Client: The target is an AraC family transcriptional regulator from Bacteroidota, possibly just one domain of it: MNKNYMFNVSVDAFARLTGRSLSGFKRDFSKIFKMAPKQWLKEKRLKEAYYLIKTQDKKPSDIYLDLGFENLSHFYSSFKKKFGITTTEV

The starting binder is a nanobody, numbered sequentially along its chain: EVQLVESGGGLVQPGGSLRLSCVGSGRLDLYLFMGWYRQAPGQEPEFLARIWANGVTEYADSVKGRFTISRDLAKSTVYLQMDYLKPEDTAVYYCNALSVLRVRKAWGQGTQVTVSS

Where do they meet?

Consultant: At a mostly helical site. The target offers a hydrophobic surface including Phe14, Leu17, Ile32, Phe33 and Trp40, along with charged residues such as Arg20, Lys44 and Glu48. All three of the binder's CDR loops take part. Every structure and binding effect here is a computed prediction, not a measurement.

Client: Each trial begins from the best design so far, the working design. Does changing the binder's Asn54 to Phe, in CDR2, at least match it?

Consultant: No, it is predicted to fall far short. Asn54 hydrogen-bonds to the backbone of target Ile32 and rests on target Phe33. With Phe, no reliable binding pose emerges, perhaps because the ring is too bulky.

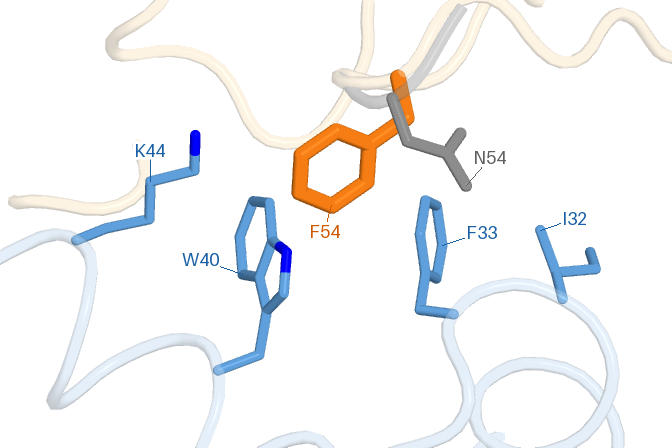
Asn54 to Phe near target Ile32, Phe33, Trp40 and Lys44, with the old side chain gray, the new orange and target residues blue. Dashes in these pictures mark polar contacts in a single prediction; a bond that most other predictions lack is treated as absent in the text.

Client: Is affinity predicted to rise or fall with the binder's Phe33 to Met, in CDR1, plus Asn54 to Ala?

Consultant: Probably neither, so the working design stays. Met keeps the contact with target Thr18, while Ala still touches target Phe33 but gives up the hydrogen bond. New packing by binder Trp52 and Val100 may compensate.

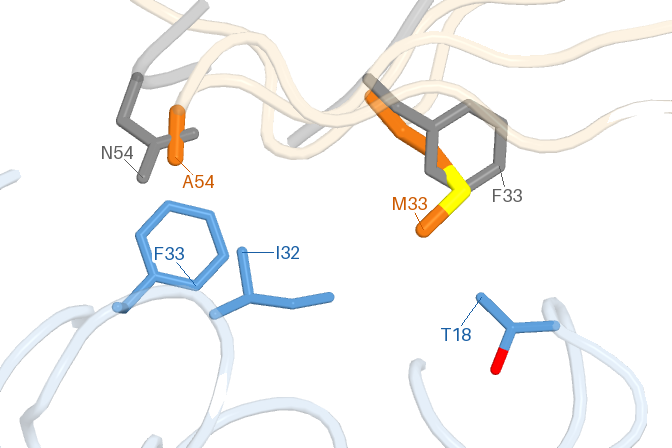
Asn54 to Ala and Phe33 to Met, with target Thr18, Ile32 and Phe33.

Client: Does Glu58 to Asn, in CDR2, damage the interface?

Consultant: Yes, binding likely suffers. Glu58 only grazes target Ile32, and Asn makes no lasting contact. That explains little, though the lost negative charge may matter.

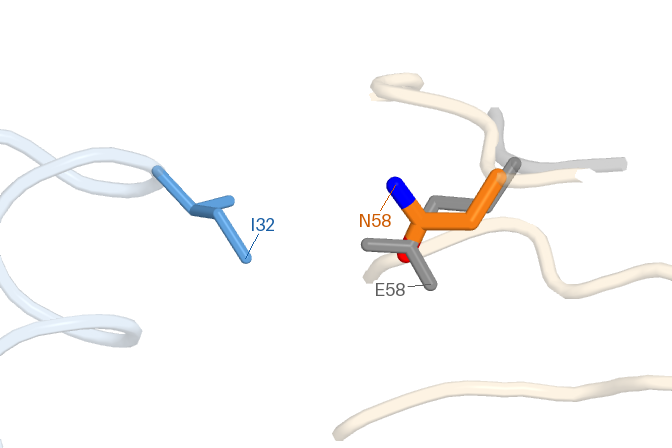
Glu58 to Asn, with target Ile32.

Client: Does Leu101 to Ile, in CDR3, keep up with the working design?

Consultant: Yes, and it is predicted to surpass it, so we keep Ile101. Leu lies against target Glu48. Ile retains that contact, reaches target Leu67 and adds a backbone hydrogen bond to target Arg45. Branching nearer the backbone may seat the loop better.

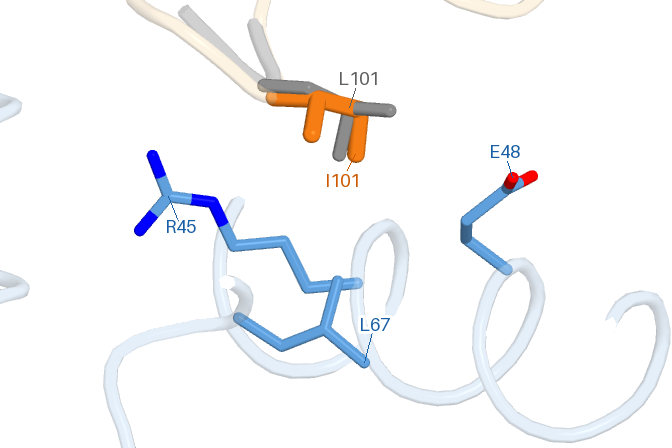
Leu101 to Ile, with target Arg45, Glu48 and Leu67.

Client: Which way does Arg27 to Phe, in CDR1, move the predicted affinity?

Consultant: Likely sharply down. Arg27 forms a salt bridge with target Glu48 and leans on target Tyr51. Phe cannot pair with that charge, and the complex has no dependable pose.

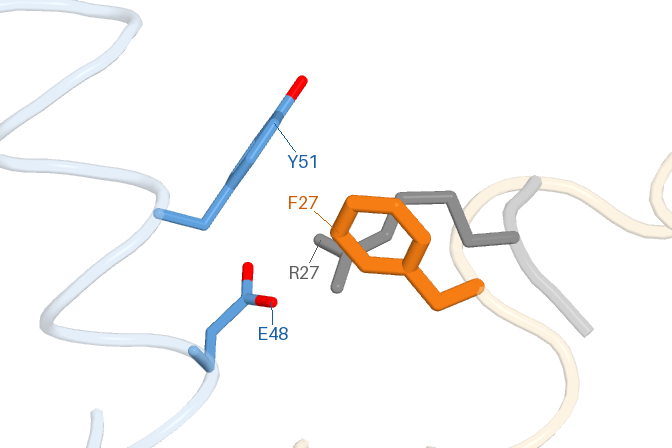
Arg27 to Phe, with target Glu48 and Tyr51.

Client: Is Ser99 to Tyr, in CDR3, harmful?

Consultant: No, binding likely holds, but we keep Ser. It just brushes target Phe14, and Tyr finds no stable partner, although binder Val100 and Lys105 gain some packing. This side chain seems to contribute little.

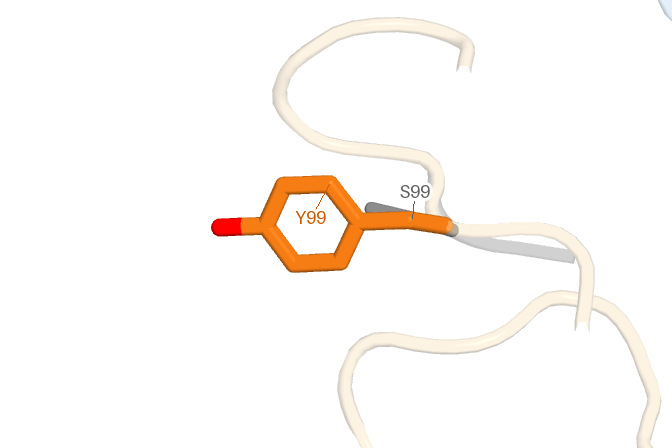
Ser99 to Tyr, with no target residue close enough to draw.

Client: Does Trp52 to Tyr, in CDR2, measure up?

Consultant: No, it is predicted to fall short. Both rings sit against target Ile32 and Phe33, but binder Ile101 loses its hydrogen bond to target Arg45. The larger Trp may help hold the whole binder in position.

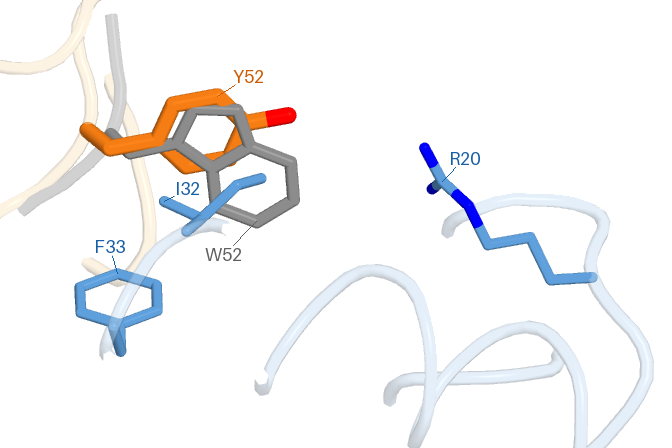
Trp52 to Tyr, with target Arg20, Ile32 and Phe33.

Client: Is Leu98 to Ala, in CDR3, expected to gain or lose affinity?

Consultant: It likely gains, and Ala98 joins the working design. Leu presses on target Phe14 and Leu17, which Ala hardly reaches. However, binder Phe33 now meets target Leu17, binder Arg50 meets target Thr18, and binder Trp52 replaces Leu32 against target Phe25. Removing bulk may let the neighbors settle closer.

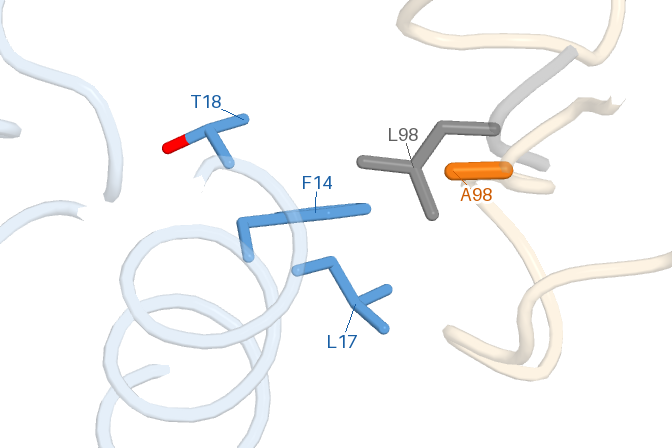
Leu98 to Ala, with target Phe14, Leu17 and Thr18.

Client: Do the binder's Phe33 to Trp and Ile101 to Val together hurt the interface?

Consultant: Yes, binding likely suffers badly. Trp keeps its hold on target Leu17 and Thr18 and adds a hydrogen bond to the latter. But Val101 trades target Arg45 and Glu48 for target Phe7, and binder Val100 also loses its bond to Arg45. CDR3 appears displaced, and either edit could be responsible.

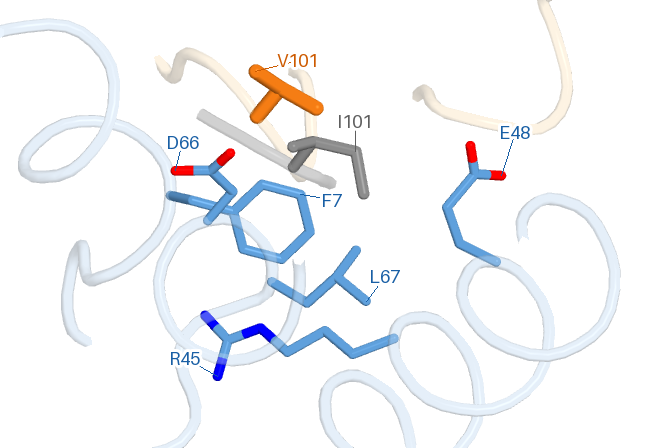
Ile101 to Val, with target Phe7, Arg45, Glu48, Asp66 and Leu67.

Client: Is Ala98 to Trp at least as good as the working design?

Consultant: No, it is predicted to be far worse. Trp restores firm contact with target Phe14 and Leu17, but binder Phe33 and Lys105 both lose their grip on that leucine. With Ala ahead of both Leu and Trp, space here looks tight.

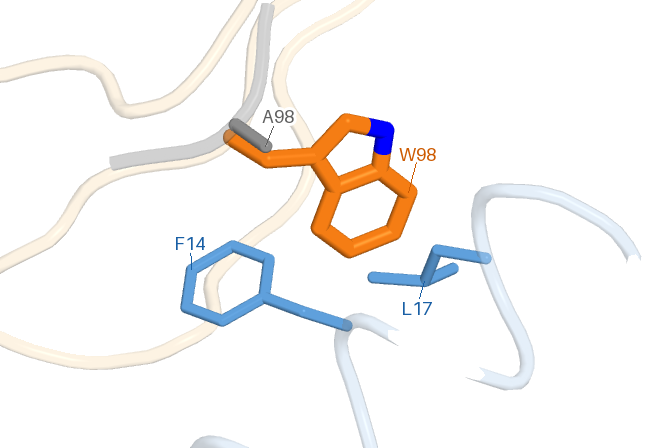
Ala98 to Trp, with target Phe14 and Leu17.

Client: What happens to the computed affinity with Asn54 to Gln?

Consultant: It likely drops. Gln touches target Ile32 and Phe33, but its longer reach loses the backbone hydrogen bond. Since Ala was tolerated in a paired edit and Phe was not, size may matter more than that bond.

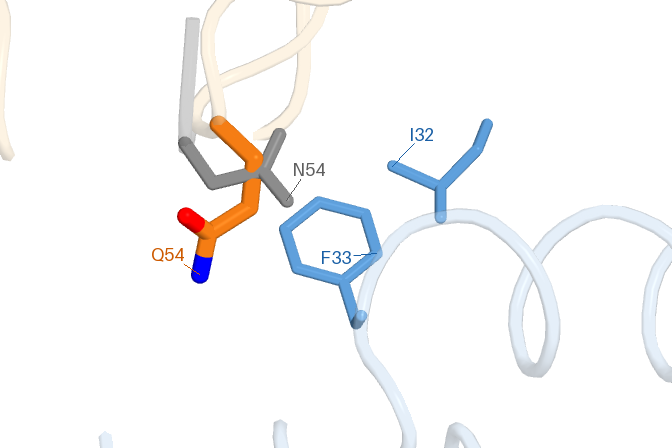
Asn54 to Gln, with target Ile32 and Phe33.

Client: Is Val56 to Phe, in CDR2, expected to weaken binding?

Consultant: No, binding likely holds, and Val stays. Either side chain rests on target Ile32, so the ring finds no new partner. Binder Ala98 gains contact with target Phe14, without evident benefit.

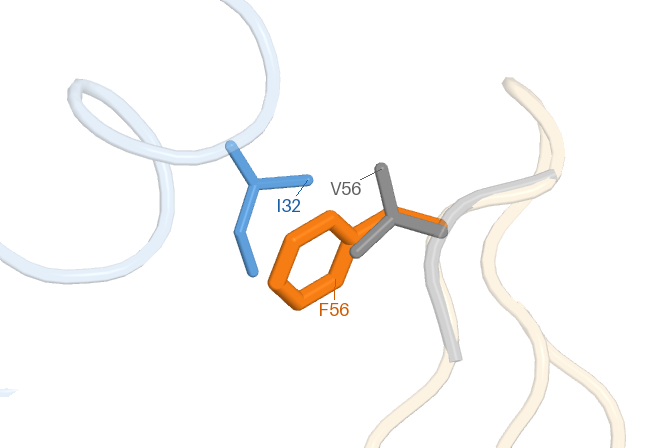
Val56 to Phe, with target Ile32.

Client: Does pairing Ile101 to Leu with Val103 to Arg, in CDR3, match the working design?

Consultant: No, it is predicted to fall well short. Position 101 leaves target Arg45 and Glu48 and only skims target Tyr5. Arg103 loses the contacts Val makes with target Ser10, Ala13 and Phe14. A long, charged side chain may suit that patch poorly, but Leu101 was already the less favored choice, so the blame cannot be assigned.

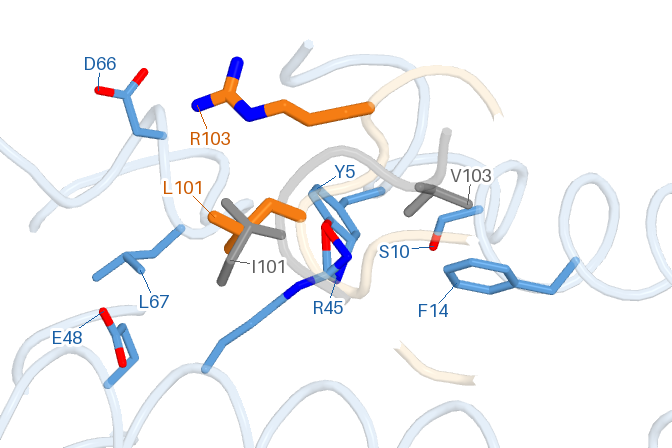
Val103 to Arg and Ile101 to Leu, with target Tyr5, Ser10, Phe14, Arg45, Glu48, Asp66 and Leu67.

Client: Is Val56 to Tyr a gain or a loss?

Consultant: Likely neither, so again Val stays. Tyr contacts target Ile32 just as Val and Phe do, and its hydroxyl finds no hydrogen bond on the target. The position seems roomy.

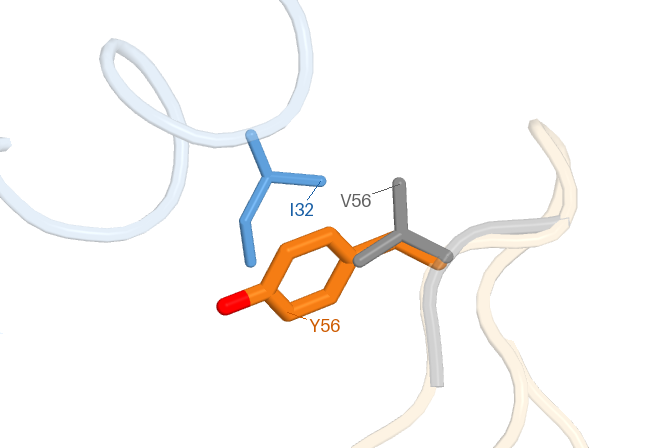
Val56 to Tyr, with target Ile32.

Client: Does Glu58 to Pro harm the interface?

Consultant: Yes, binding likely suffers greatly. In the current working design, Glu58 forms a salt bridge with target Arg20, whereas Pro has no consistent contact. Like Asn, it removes the charge, and it may also distort the backbone.

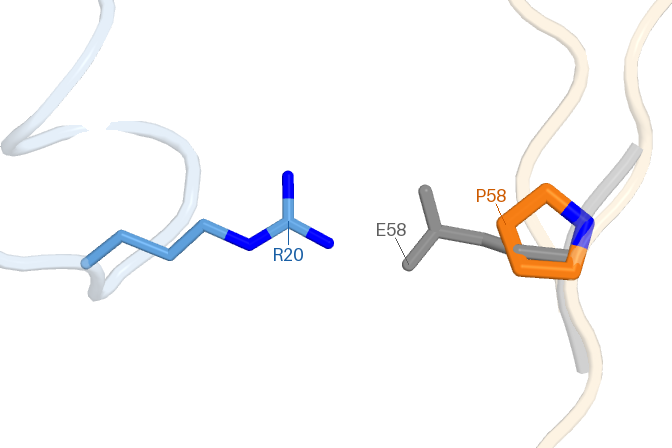
Glu58 to Pro, with target Arg20.

Client: Do Asp29 to Leu and Leu32 to Arg, both in CDR1, clear the bar?

Consultant: No, they are predicted to miss it widely, and the binder adopts a different pose. Position 29 loses its backbone hydrogen bond to target Lys44 and only grazes target Asn8. Leu32 nestles among target Phe14, Phe29, Phe33 and Trp40, while Arg holds on to nothing. Burying a charge there would be costly, though the edits are not separated.

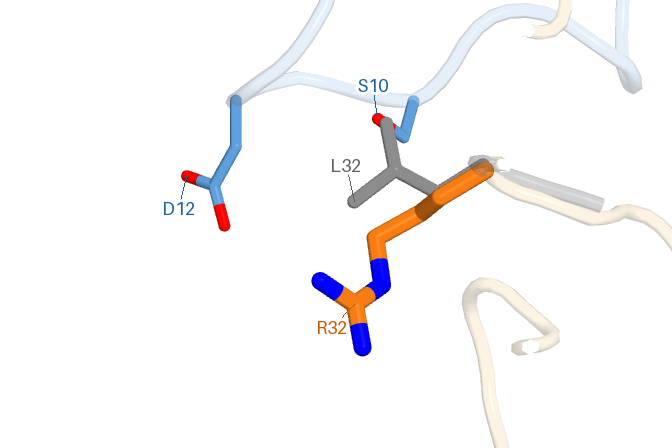
Leu32 to Arg, with the old binder laid onto the new pose, and target Ser10 and Asp12.

Client: Is Lys105 to His, in CDR3, predicted to gain or lose affinity?

Consultant: Neither, as affinity is expected to hold, and the working design is unchanged. His still lies against target Leu17 but loses the hydrogen bond Lys makes to its backbone, suggesting that bond is dispensable.

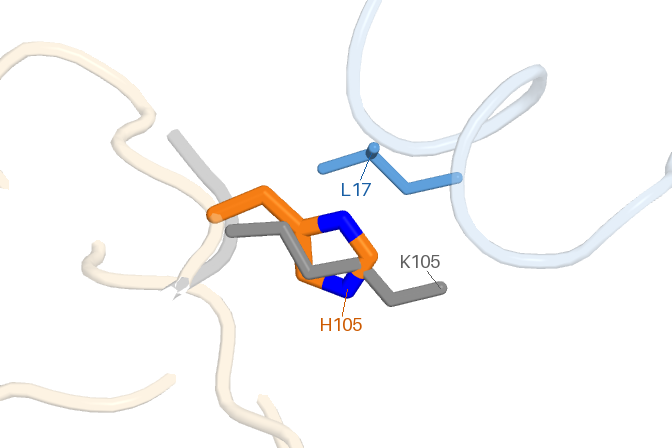
Lys105 to His, with target Leu17.

Client: Do Ala53 to Leu, in CDR2, and Lys105 to Glu damage the interface?

Consultant: No, they likely benefit binding, and both are carried forward. Ala53 touches target Phe33 and Trp40, and Leu just Trp40. Glu105 keeps the packing on target Leu17 without the hydrogen bond. Binder Asp29 gains a salt bridge with target Lys44, and binder Ala98 meets target Phe14. Better hydrophobic fit or charge balance could explain it, but neither edit is tested alone.

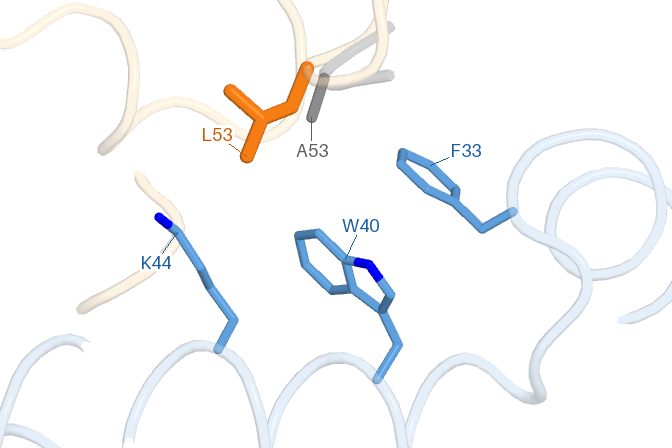
Ala53 to Leu, with target Phe33, Trp40 and Lys44.

Client: Does Arg27 to Phe match this working design?

Consultant: No, it is predicted to fall short, so Arg stays. This time there is a pose, but the salt bridge to target Glu48 is gone and the ring scarcely reaches target Tyr51. Binder Leu53 gains contact with target Phe33, apparently too little to compensate.

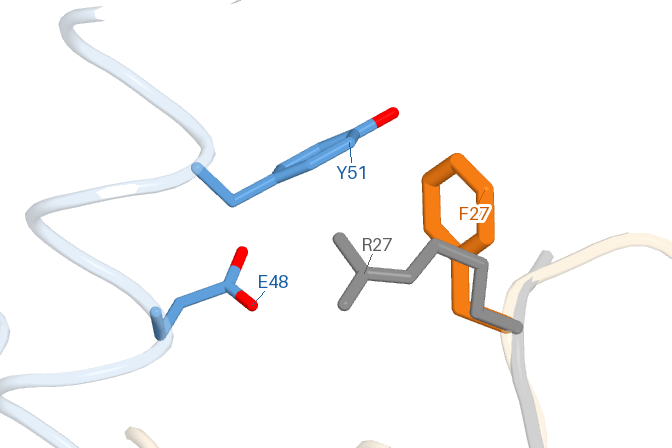
Arg27 to Phe, with target Glu48 and Tyr51.

Client: Which design comes out best overall?

Consultant: The one carrying Ala53 to Leu, Leu98 to Ala, Leu101 to Ile and Lys105 to Glu. It is predicted to bind far better than the start, with a confidently modelled interface: EVQLVESGGGLVQPGGSLRLSCVGSGRLDLYLFMGWYRQAPGQEPEFLARIWLNGVTEYADSVKGRFTISRDLAKSTVYLQMDYLKPEDTAVYYCNAASVIRVREAWGQGTQVTVSS

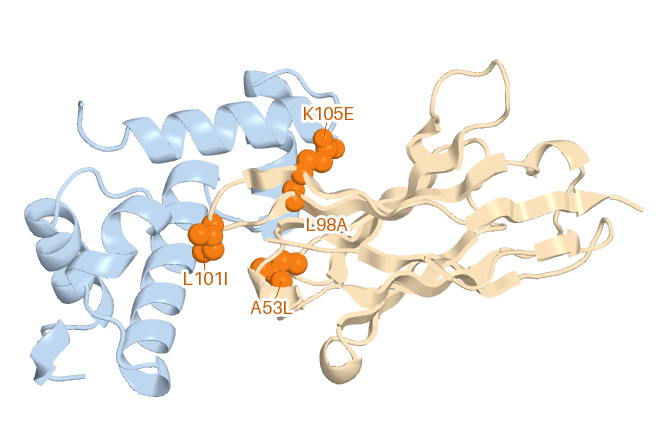
The final complex, with the target pale blue, the binder pale orange and side chains that differ from the start as orange spheres.

Client: So what does this target want from a binder?

Consultant: The predictions favor a closely fitted hydrophobic center. Binder Leu32, Trp52, Leu53 and Val100 cover the aromatic surface around target Phe33 and Trp40, while binder Val103 sits on target Phe14. They favor a small residue at binder position 98, a compact one such as Asn at 54, and Ile at 101, bonded through its backbone to target Arg45.

Around that center, they favor complementary charges: binder Arg27 with target Glu48, and binder Glu58 with target Arg20. The best design also pairs binder Asp29 with target Lys44 and binder Arg102 with target Asp66, though neither pairing is tested alone.

Binder positions 56, 99 and 105 look tolerant. The predictions argue against bulk at 54 or 98, shrinking Trp52, and removing the charge at 27 or 58. Less certainly, since the evidence comes from paired edits, they argue against Arg at 32 or 103.